# Reading an Interface Through Point Mutations: A Nanobody Against a Bacterial N-Acetyltransferase

The target is an N-acetyltransferase from a Clostridiales bacterium, and the sequence shown may be one domain of it: MDEVSIEFKGNKSVAFVGDSEIGVCEFNVLDGKWIIVHTEVNSNYRGSGIAKKLLDRVVAEARNKNIKIIPKCEYAIKVMVGKNEYSDVIE

The starting binder is a nanobody, numbered sequentially along the chain: QVQLVESGGGLVQAGGSLRLSCAASGYTSGIKIMGWYRQAPGKERELVAGIFIRSGFTYYADSVKGRFTISRDNAKNTVYLQMNSLKPEDTAVYYCAAYAKIGRYSWYWGQGTQVTVSS

Co-folded model of the target and the binder:
Amino acid sequence: MDEVSIEFKGNKSVAFVGDSEIGVCEFNVLDGKWIIVHTEVNSNYRGSGIAKKLLDRVVAEARNKNIKIIPKCEYAIKVMVGKNEYSDVIE
Amino acid sequence: QVQLVESGGGLVQAGGSLRLSCAASGYTSGIKIMGWYRQAPGKERELVAGIFIRSGFTYYADSVKGRFTISRDNAKNTVYLQMNSLKPEDTAVYYCAAYAKIGRYSWYWGQGTQVTVSS
């Protein structure tokens, strides 16, 4: 079975299978806020909830640091905007 | 594989204006975002402004809102930073940056251009 791990690395969360990077959620820092600019998962792993895991890893880090998020990639907008689950972390 | 060339920096008196340009060349079809960062002596590099190339959506640091405007000319693969009402605290090396996919997404950086605002 392919086991996926999620790591937080500087300005992104990254999904790995073994040593292979298979997905990313990247943000840019602006005035202490995080602008999510890109979310991508390798086509072989789509439909497995990995994009949500990548996003939620970034969200968890932002919550822990008391940082607000501005979702600006298509996936992050779809998942976060207008949702009660993220109302505490959205700018 | 993506080369960024800044121009337009220089010395200007407080209250003055400058316009920075950043021309992208090489593999430009994969560029998603272009933007400007700056680094003052003894400080960390900070984001000033960014623009999503396809949508035209822009974002700015609070310290420059209302004074700086980022714009694009997609036909020339060029972004501009119009800097008005300049202050001594705007003094920094300004770097153009591009977020581009050439396999996978990475940030690419220009060499920087010095902006000095005298009081």
């Amino acid at each position: 079975m392919d086991e996926v791990s999620i790591e937080f690395k500087g300005n992104k969360s990254v999904a790995f299978v073994g040593d292979s990077e298979i997905g990313v959620c990247e943000f840019n820092v602006l005035d202490g806020k995080w602008i999510i600019v890109h979310t991508e998962v390798n086509s072989n792993y789509r439909g497995s909830g990995i994009a949500k895991k990548l996003l939620d890893r970034v969200v968890a880090e932002a919550r822990n640091k008391n940082i607000k998020i501005i979702p600006k990639c298509e996936y992050a907008i779809k998942v976060m905007v207008g949702k009660n689950e993220y109302s505490d972390v959205i700018e | 594989q993506v080369q960024l060339v800044e121009s337009g920096g220089g010395l200007v008196q407080a209250g003055g204006s400058l316009r920075l340009s950043c021309a992208a060349s090489g593999y430009t079809s994969g560029i998603k975002i272009m933007g400007w960062y700056r680094q003052a002596p003894g400080k960390e590099r900070e984001l000033v402004a960014g623009i999503f190339i396809r949508s035209g959506f822009t974002y700015y640091a609070d310290s420059v809102k209302g004074r700086f405007t980022i714009s694009r000319d997609n036909a020339k693969n060029t972004v501009y930073l119009q800097m008005n009402s300049l202050k001594p605290e705007d003094t920094a090396v300004y770097y153009c940056a591009a977020y581009a996919k050439i396999g996978r997404y990475s940030w690419y950086w220009g060499q920087g251009t010095q902006v000095t605002v005298s009081s």

Every structure and every effect described here was computed from models of the interface; none was measured in an experiment.

## 1. p.Trp107Tyr

The first variant replaced Trp107, in CDR3 of the binder, with tyrosine. It was predicted to be deleterious, and the starting design remained the incumbent. In that design, Trp107 hydrogen-bonded to the target's Glu26 and packed against the target's Asn28. The variant's modelled complex was too uncertain for its new contacts to be read. Tyrosine is also aromatic and can also hydrogen-bond, but it is smaller, so the lost surface may be what mattered.

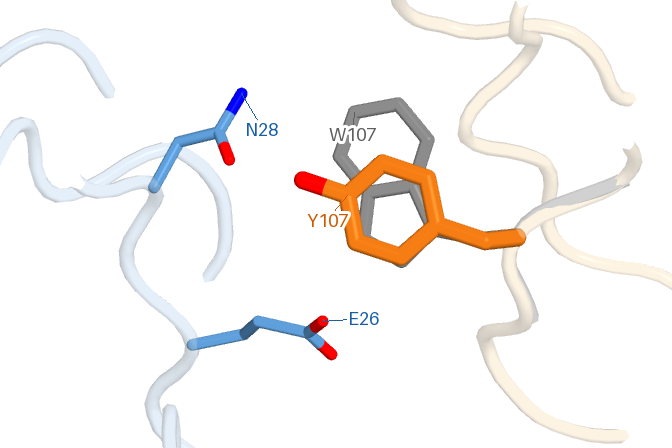
Close-up of p.Trp107Tyr laid onto the earlier design's pose, with the old side chain in gray, the new one in orange and the target's Glu26 and Asn28 in blue. Each close-up shows one of several predicted models, with close polar atoms joined by dashes; the text goes by what most predictions agree on, which may be fewer bonds.

## 2. p.Lys101Asn

This mutation exchanged Lys101, also in CDR3, for asparagine. The variant ranked worse than the incumbent and was set aside. Lys101 had formed a salt bridge with the target's Glu40, pairing a positive charge with a negative one. No reliable placement emerged for Asn101. Asparagine is polar but carries no charge, so it cannot rebuild that salt bridge, which probably contributed to the decline.

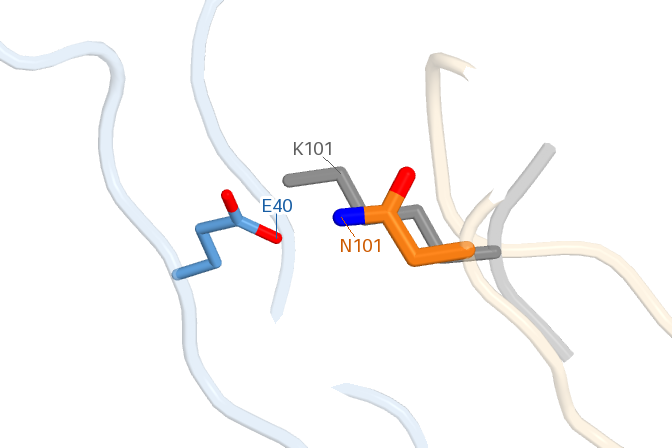
Close-up of p.Lys101Asn, with the target's Glu40.

## 3. p.Tyr59Phe

Here Tyr59, in CDR2, became phenylalanine, a change that removes a single hydroxyl group. It was predicted to be deleterious, so Tyr59 stayed. In the incumbent, this residue packed against the target's Ile35, and no hydrogen bond from it was seen. Phenylalanine keeps the ring and should be able to pack in much the same way. The contacts therefore do not explain the result, and the model of the variant was too unsettled to help.

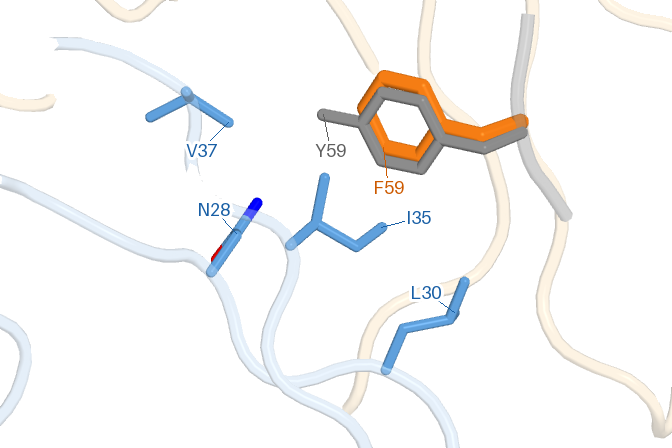
Close-up of p.Tyr59Phe laid onto the earlier design's pose, with the target's Asn28, Leu30, Ile35 and Val37.

## 4. p.Lys32Ile

Lys32, in CDR1, was changed to isoleucine. The variant ranked worse, and the incumbent was unchanged. The lysine side chain had made two hydrogen bonds to the target, one to the backbone of Val37 and one to His38. The contacts of Ile32 could not be assigned with confidence. Isoleucine has a purely hydrocarbon side chain and can make neither hydrogen bond, a likely reason for the poorer prediction.

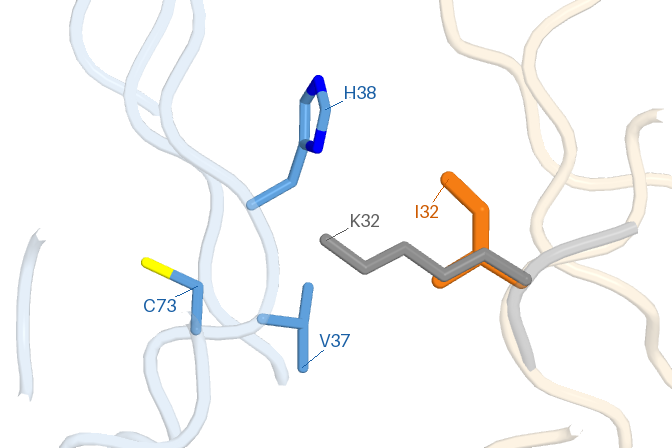
Close-up of p.Lys32Ile laid onto the earlier design's pose, with the target's Val37, His38 and Cys73.

## 5. p.Tyr105Gln

This variant put glutamine in place of Tyr105, in CDR3. The mutation was predicted to be deleterious and was not carried forward. Tyr105 had packed against the target's His38. Glutamine can hydrogen-bond but has no aromatic ring, so it offers a poorer surface for that kind of packing. That is a plausible cause only, since the modelled interface was not clear enough to show where Gln105 went.

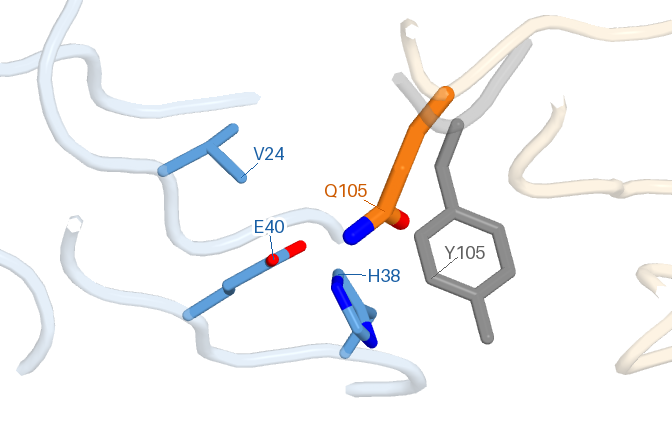
Close-up of p.Tyr105Gln laid onto the earlier design's pose, with the target's Val24, His38 and Glu40.

## 6. p.Tyr99Arg

Tyr99, in CDR3, was replaced by arginine. The variant ranked worse than the incumbent, which kept its tyrosine. Tyr99 had hydrogen-bonded to the target's Glu26 and packed against both Glu26 and His38. A positive charge beside a glutamate might look attractive on paper, yet no dependable arrangement was predicted for Arg99. The result suggests that opposite charge alone did not make up for the lost aromatic ring.

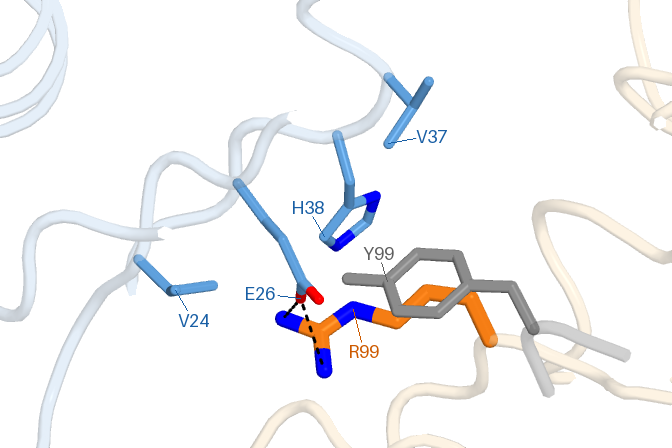
Close-up of p.Tyr99Arg, with the target's Val24, Glu26, Val37 and His38.

## 7. p.Ile33Tyr

In this variant, Ile33 of CDR1 became tyrosine. It was predicted to be deleterious, and Ile33 was retained. The isoleucine had packed against the target's Val37, one aliphatic side chain against another. Tyrosine is considerably larger and brings a polar hydroxyl. The model did not resolve how Tyr33 would sit, but limited room for a bulkier side chain is a reasonable inference.

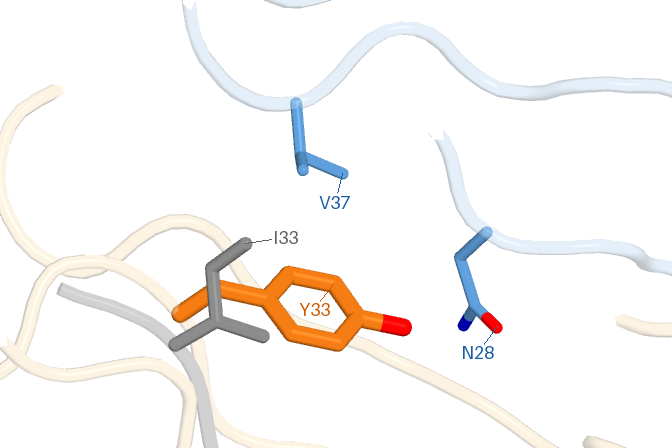
Close-up of p.Ile33Tyr, with the target's Asn28 and Val37.

## 8. p.Tyr99Phe

The course returned to position 99 in CDR3, this time with phenylalanine. The variant ranked worse, leaving the incumbent in place. The comparison is instructive because phenylalanine keeps the ring that arginine had removed and gives up only the hydroxyl. Without it, the side chain can no longer hydrogen-bond to the target's Glu26, which probably accounts for at least part of the loss. The variant's own contacts remained uncertain.

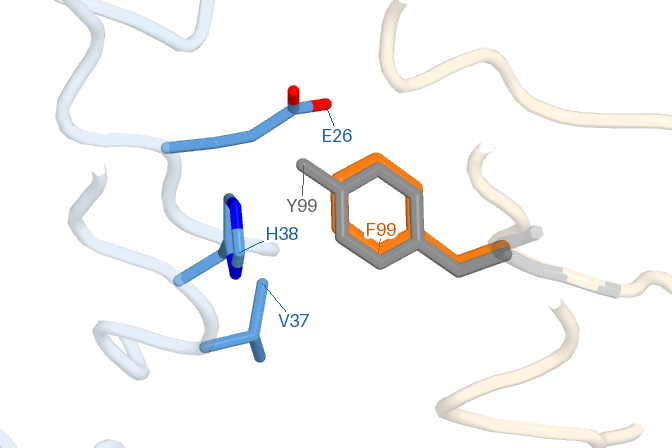
Close-up of p.Tyr99Phe laid onto the earlier design's pose, with the target's Glu26, Val37 and His38.

## 9. p.Ile33Val

Ile33 in CDR1 was next shortened to valine. The mutation was predicted to be beneficial, and the Val33 variant became the new incumbent. The direct contact actually weakened: Ile33 had packed against the target's Val37, whereas Val33 only grazed it. Elsewhere, the binder's Tyr99 gained packing on Val37, while the binder's Asp62 lost its salt bridge with the target's Lys33. Valine is the smaller side chain, so relief of crowding may have helped, though this mixed set of contacts does not prove it.

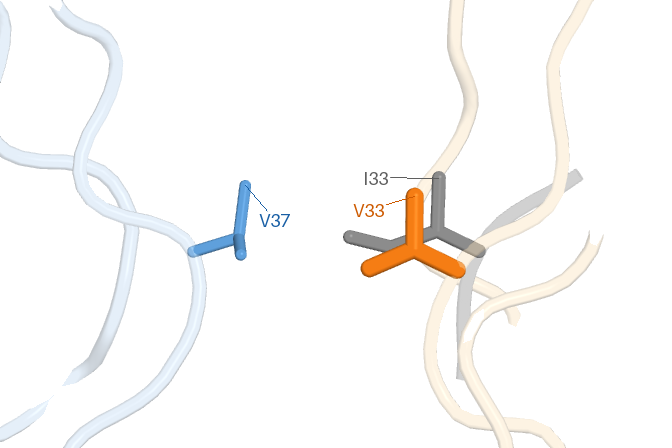
Close-up of p.Ile33Val, with the target's Val37.

## 10. p.Trp107Tyr, revisited

The Trp107 mutation in CDR3 was tried again, now alongside Val33. The variant ranked far worse than the incumbent, so Trp107 was kept. The tryptophan still hydrogen-bonded to the target's Glu26 and packed against Asn28, and once more the tyrosine variant gave no trustworthy picture of its contacts. The new background did not rescue the smaller ring, in keeping with a need for tryptophan's larger surface.

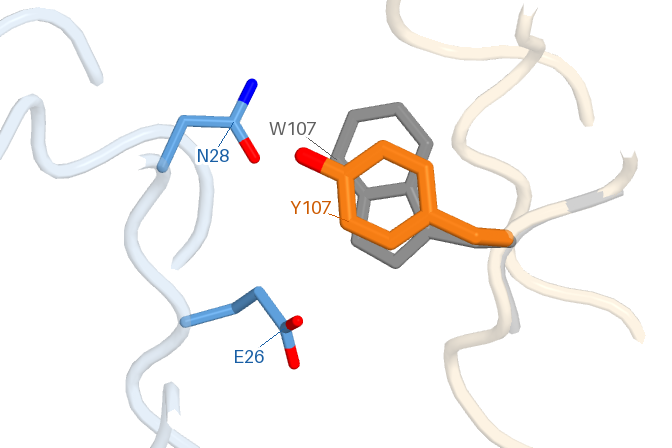
Close-up of p.Trp107Tyr laid onto the earlier design's pose, with the target's Glu26 and Asn28.

## 11. p.Phe52Ile

Phe52, in CDR2, was changed to isoleucine. This was predicted to be beneficial, and the variant, carrying Val33 and Ile52, became the incumbent. Both side chains packed against the target's Val37 and Lys72, so the direct contacts were preserved.

The differences lay around it. The binder's Phe57 now packed on the target's Ile77, Tyr59 packed on Val37, and the backbone of Thr58 hydrogen-bonded to Lys72. In exchange, Lys32 lost its hydrogen bonds to His38 and the backbone of Val37, and Tyr37 lost one to Asn28. The smaller aliphatic side chain may have let the rest of CDR2 settle closer to the target.

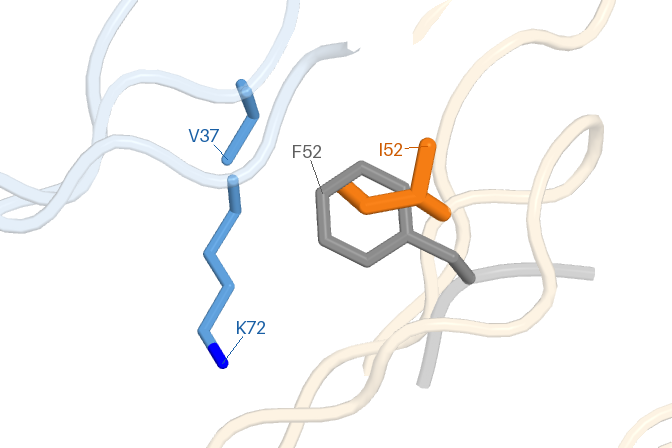
Close-up of p.Phe52Ile, with the target's Val37 and Lys72.

## 12. p.Lys32Ser

Position 32 in CDR1 was revisited with serine. The variant ranked better and became the incumbent, now with Ser32, Val33 and Ile52. By this stage Lys32 only packed against the target's His38. Ser32 kept that packing and added a hydrogen bond to His38, while the binder's Tyr105 lost its packing on Val24. A short polar side chain appears to suit this spot, which also agrees with the poor showing of isoleucine, which cannot hydrogen-bond.

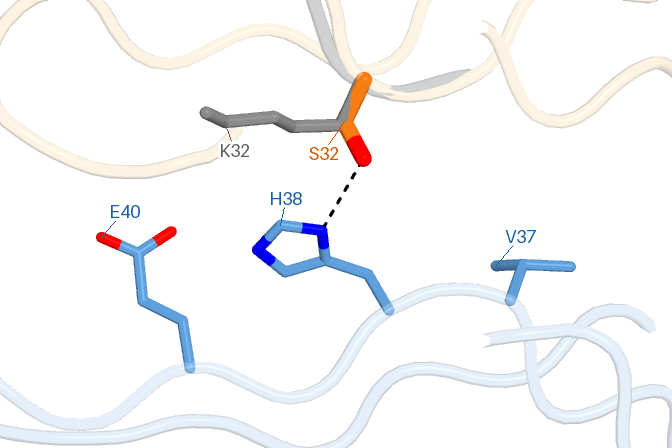
Close-up of p.Lys32Ser, with the target's Val37, His38 and Glu40.

## 13. p.Ile52Leu

This mutation replaced Ile52, in CDR2, with leucine. It was predicted to be strongly deleterious, and the incumbent held. Leu52 still packed against the target's Val37 and Lys72 and even added Cys73, but the backbone hydrogen bond from the binder's Thr58 to Lys72 disappeared. Leucine and isoleucine contain the same atoms in a different branching pattern, so side-chain shape, rather than greasiness alone, seems to matter here.

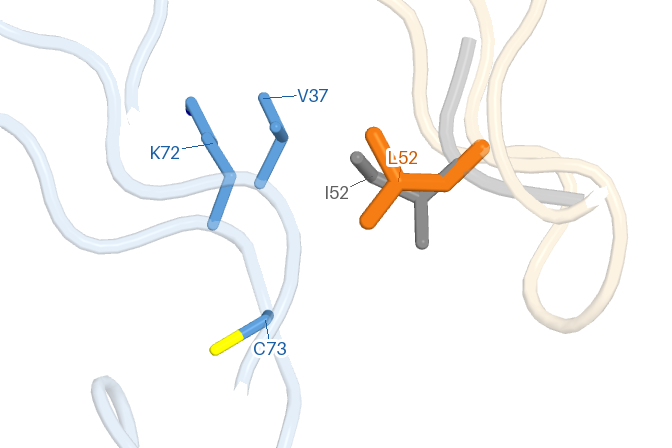
Close-up of p.Ile52Leu, with the target's Val37, Lys72 and Cys73.

## 14. p.Trp107His

Trp107 in CDR3 was replaced by histidine. The variant ranked far worse than the incumbent. His107 retained the hydrogen bond to the target's Glu26 but lost the packing on Asn28.

Nearby, the binder's Tyr105 gained a backbone hydrogen bond to the target's Lys12 and packing on Val24. Thr58 lost its backbone hydrogen bond to Lys72, and Tyr59 its packing on the same lysine. Keeping the Glu26 hydrogen bond was evidently not enough; histidine's smaller ring probably covers too little surface.

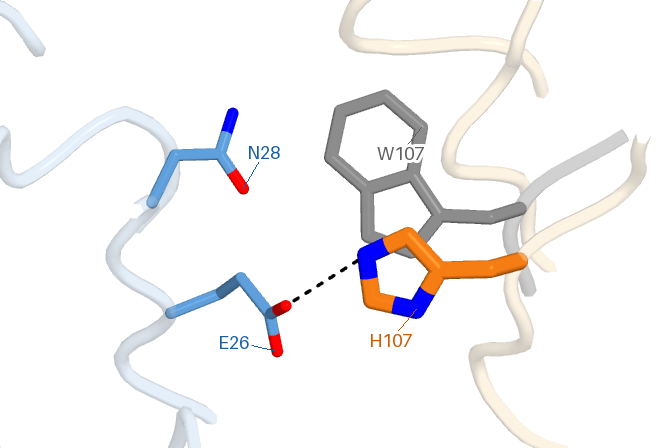
Close-up of p.Trp107His, with the target's Glu26 and Asn28.

## 15. p.Val33Ile

Here Val33, in CDR1, was turned back into isoleucine, with Ser32 and Ile52 in place. The reversion was predicted to be strongly deleterious, and Val33 stayed. In the incumbent, Val33 packed properly against the target's Val37. The contacts of Ile33 could not be defined. Isoleucine is only one carbon larger, so the outcome fits the idea of a tight space at this position.

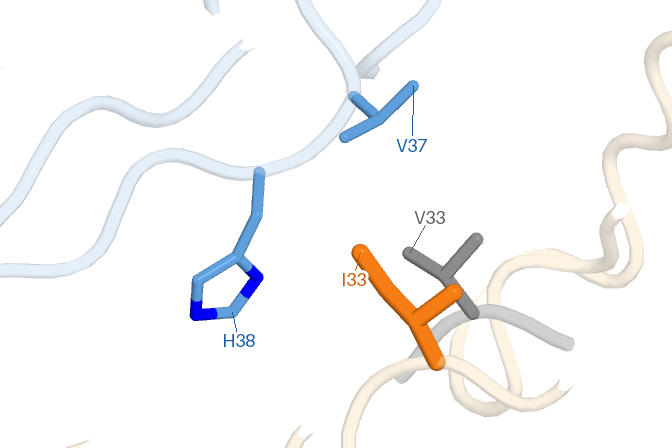
Close-up of p.Val33Ile, with the target's Val37 and His38.

## 16. p.Tyr99Asp

Tyr99 in CDR3 was exchanged for aspartate. The variant ranked far worse, and the incumbent was unaffected. Tyr99 had hydrogen-bonded to the target's Glu26 and packed on Glu26 and His38. Aspartate removes the ring and would bring a negative charge towards a glutamate, so repulsion is a likely contributor. No well-defined interface was predicted for the variant.

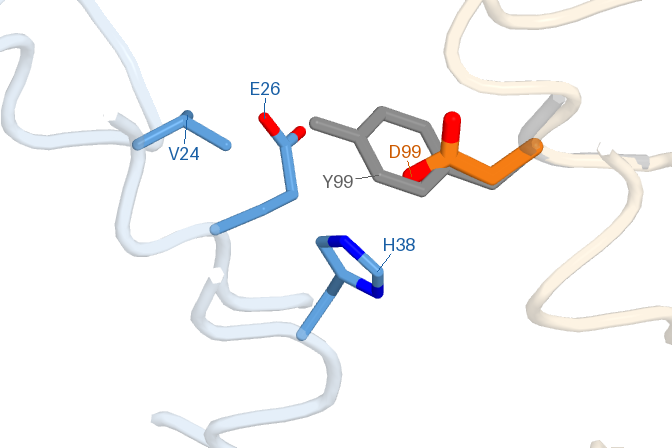
Close-up of p.Tyr99Asp laid onto the earlier design's pose, with the target's Val24, Glu26 and His38.

## 17. p.Phe57Ile

Phe57, in CDR2, was changed to isoleucine. The mutation was predicted to be strongly deleterious and was rejected. Phe57 had packed against the target's Ile77, but Ile57 held no lasting contact with the target, and the whole binder shifted in the model. The salt bridge between the binder's Arg54 and the target's Glu74 was lost, as was Thr58's backbone hydrogen bond to Lys72. The smaller, non-aromatic side chain may have been unable to anchor this edge.

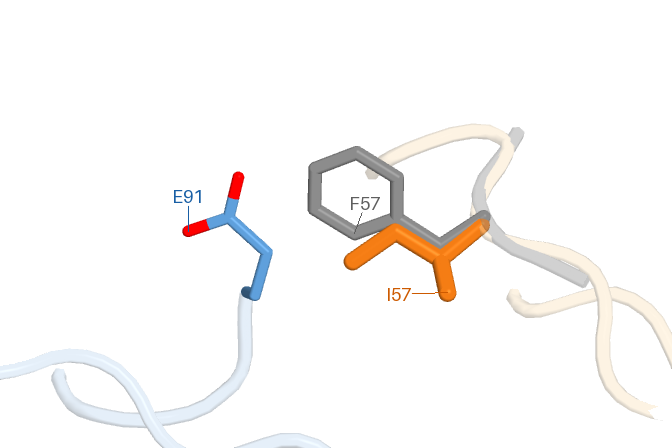
Close-up of p.Phe57Ile, with the old binder laid onto the new pose and the target's Glu91.

## 18. p.Trp107Ser

Trp107 in CDR3 was cut down to serine. The variant ranked far worse than the incumbent. Ser107 made no stable contact with the target, in place of tryptophan's hydrogen bond to Glu26 and packing on Asn28, and the binder again moved. Three more contacts vanished: Ser32 with His38, Arg54 with Glu74, and the backbone of Thr58 with Lys72. Losing nearly all of a large aromatic side chain is the simplest explanation.

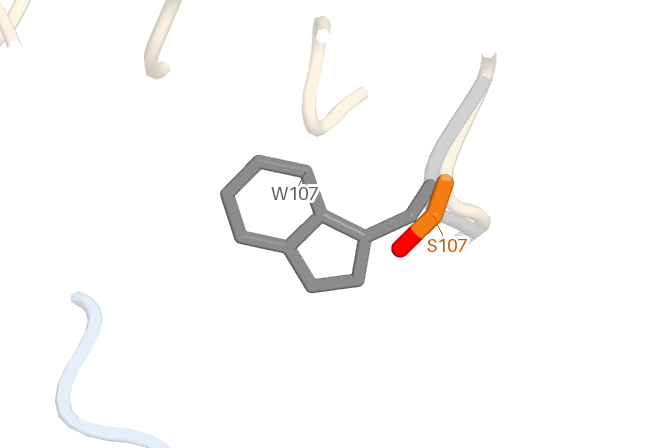
Close-up of p.Trp107Ser, with the old binder laid onto the new pose; no target residue is close enough to be drawn.

## 19. p.Tyr105Arg

Tyr105 in CDR3 was replaced by arginine. This was predicted to be strongly deleterious, and the incumbent stood. Tyr105 had hydrogen-bonded to, and packed against, the target's His38 and Glu40. Arg105 looked well connected: it packed on Val24 and His38, hydrogen-bonded to His38 and formed a salt bridge with Glu40. Only Thr58's backbone hydrogen bond to Lys72 was recorded as lost. The contacts do not account for so large a drop, although loss of the aromatic ring is common to this variant and the glutamine one.

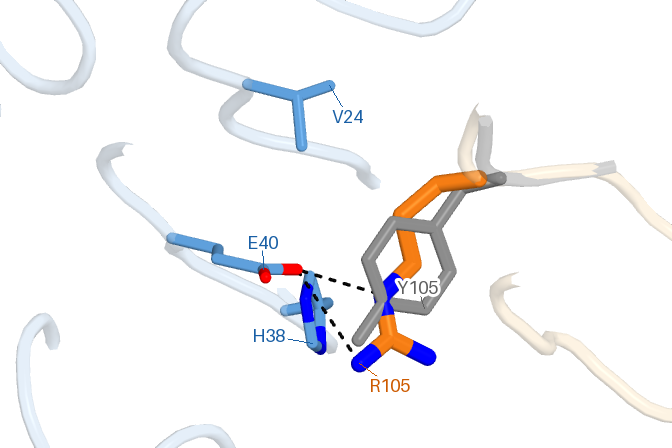
Close-up of p.Tyr105Arg, with the target's Val24, His38 and Glu40.

## The best design

The overall best was the variant combining p.Lys32Ser, p.Ile33Val and p.Phe52Ile. It ranked far better than the starting design, and its interface was modelled with confidence: QVQLVESGGGLVQAGGSLRLSCAASGYTSGISVMGWYRQAPGKERELVAGIIIRSGFTYYADSVKGRFTISRDNAKNTVYLQMNSLKPEDTAVYYCAAYAKIGRYSWYWGQGTQVTVSS

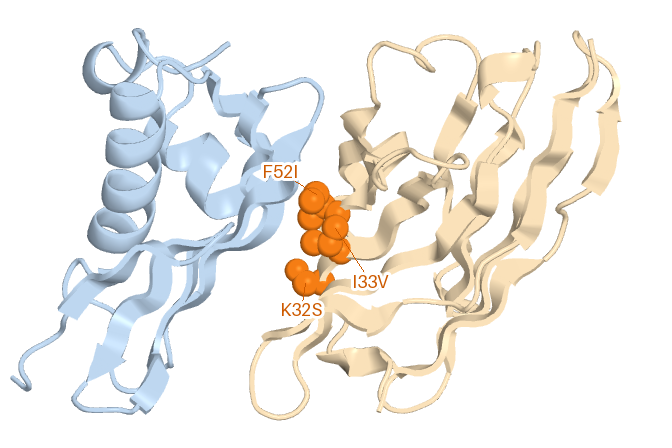
The whole final complex, with the target in pale blue, the binder in pale orange and the side chains that differ from the start as orange spheres.

## What this target wants from a binder

The predictions favor a CDR3 rich in aromatic residues. Position 107 needs tryptophan: tyrosine, histidine and serine all ranked worse, even though histidine kept the hydrogen bond to the target's Glu26. Position 99 needs tyrosine, with both its ring and its hydroxyl, facing Glu26 and His38; phenylalanine, arginine and aspartate all failed to replace it. Tyrosine is also favored at 105, where neither glutamine nor a well-connected arginine was an adequate substitute.

In CDR1, a small aliphatic residue is favored at 33, beside the target's Val37. Valine outranked isoleucine in two backgrounds, and tyrosine also fared poorly. Position 32 favors a side chain that can hydrogen-bond near His38, with serine ahead of lysine and isoleucine the one to avoid.

In CDR2, position 52 favors isoleucine over both phenylalanine and leucine against Val37 and Lys72, so shape matters as well as hydrophobicity. Phenylalanine at 57 meets Ile77, and isoleucine did not replace it. Tyrosine is favored over phenylalanine at 59; in the final model it hydrogen-bonds to Asn28, which may be one use for its hydroxyl.

Charge matters too. The target presents several glutamates, and the final model pairs Arg54 with Glu74, Lys101 with Glu40 and Arg104 with Glu21. Only Lys101 was tested directly, and neutral asparagine ranked worse there; the value of the two arginines remains an inference. A negative charge near Glu26 is best avoided, yet the arginine variants at 99 and 105 show that adding a positive charge does not pay when it costs an aromatic side chain.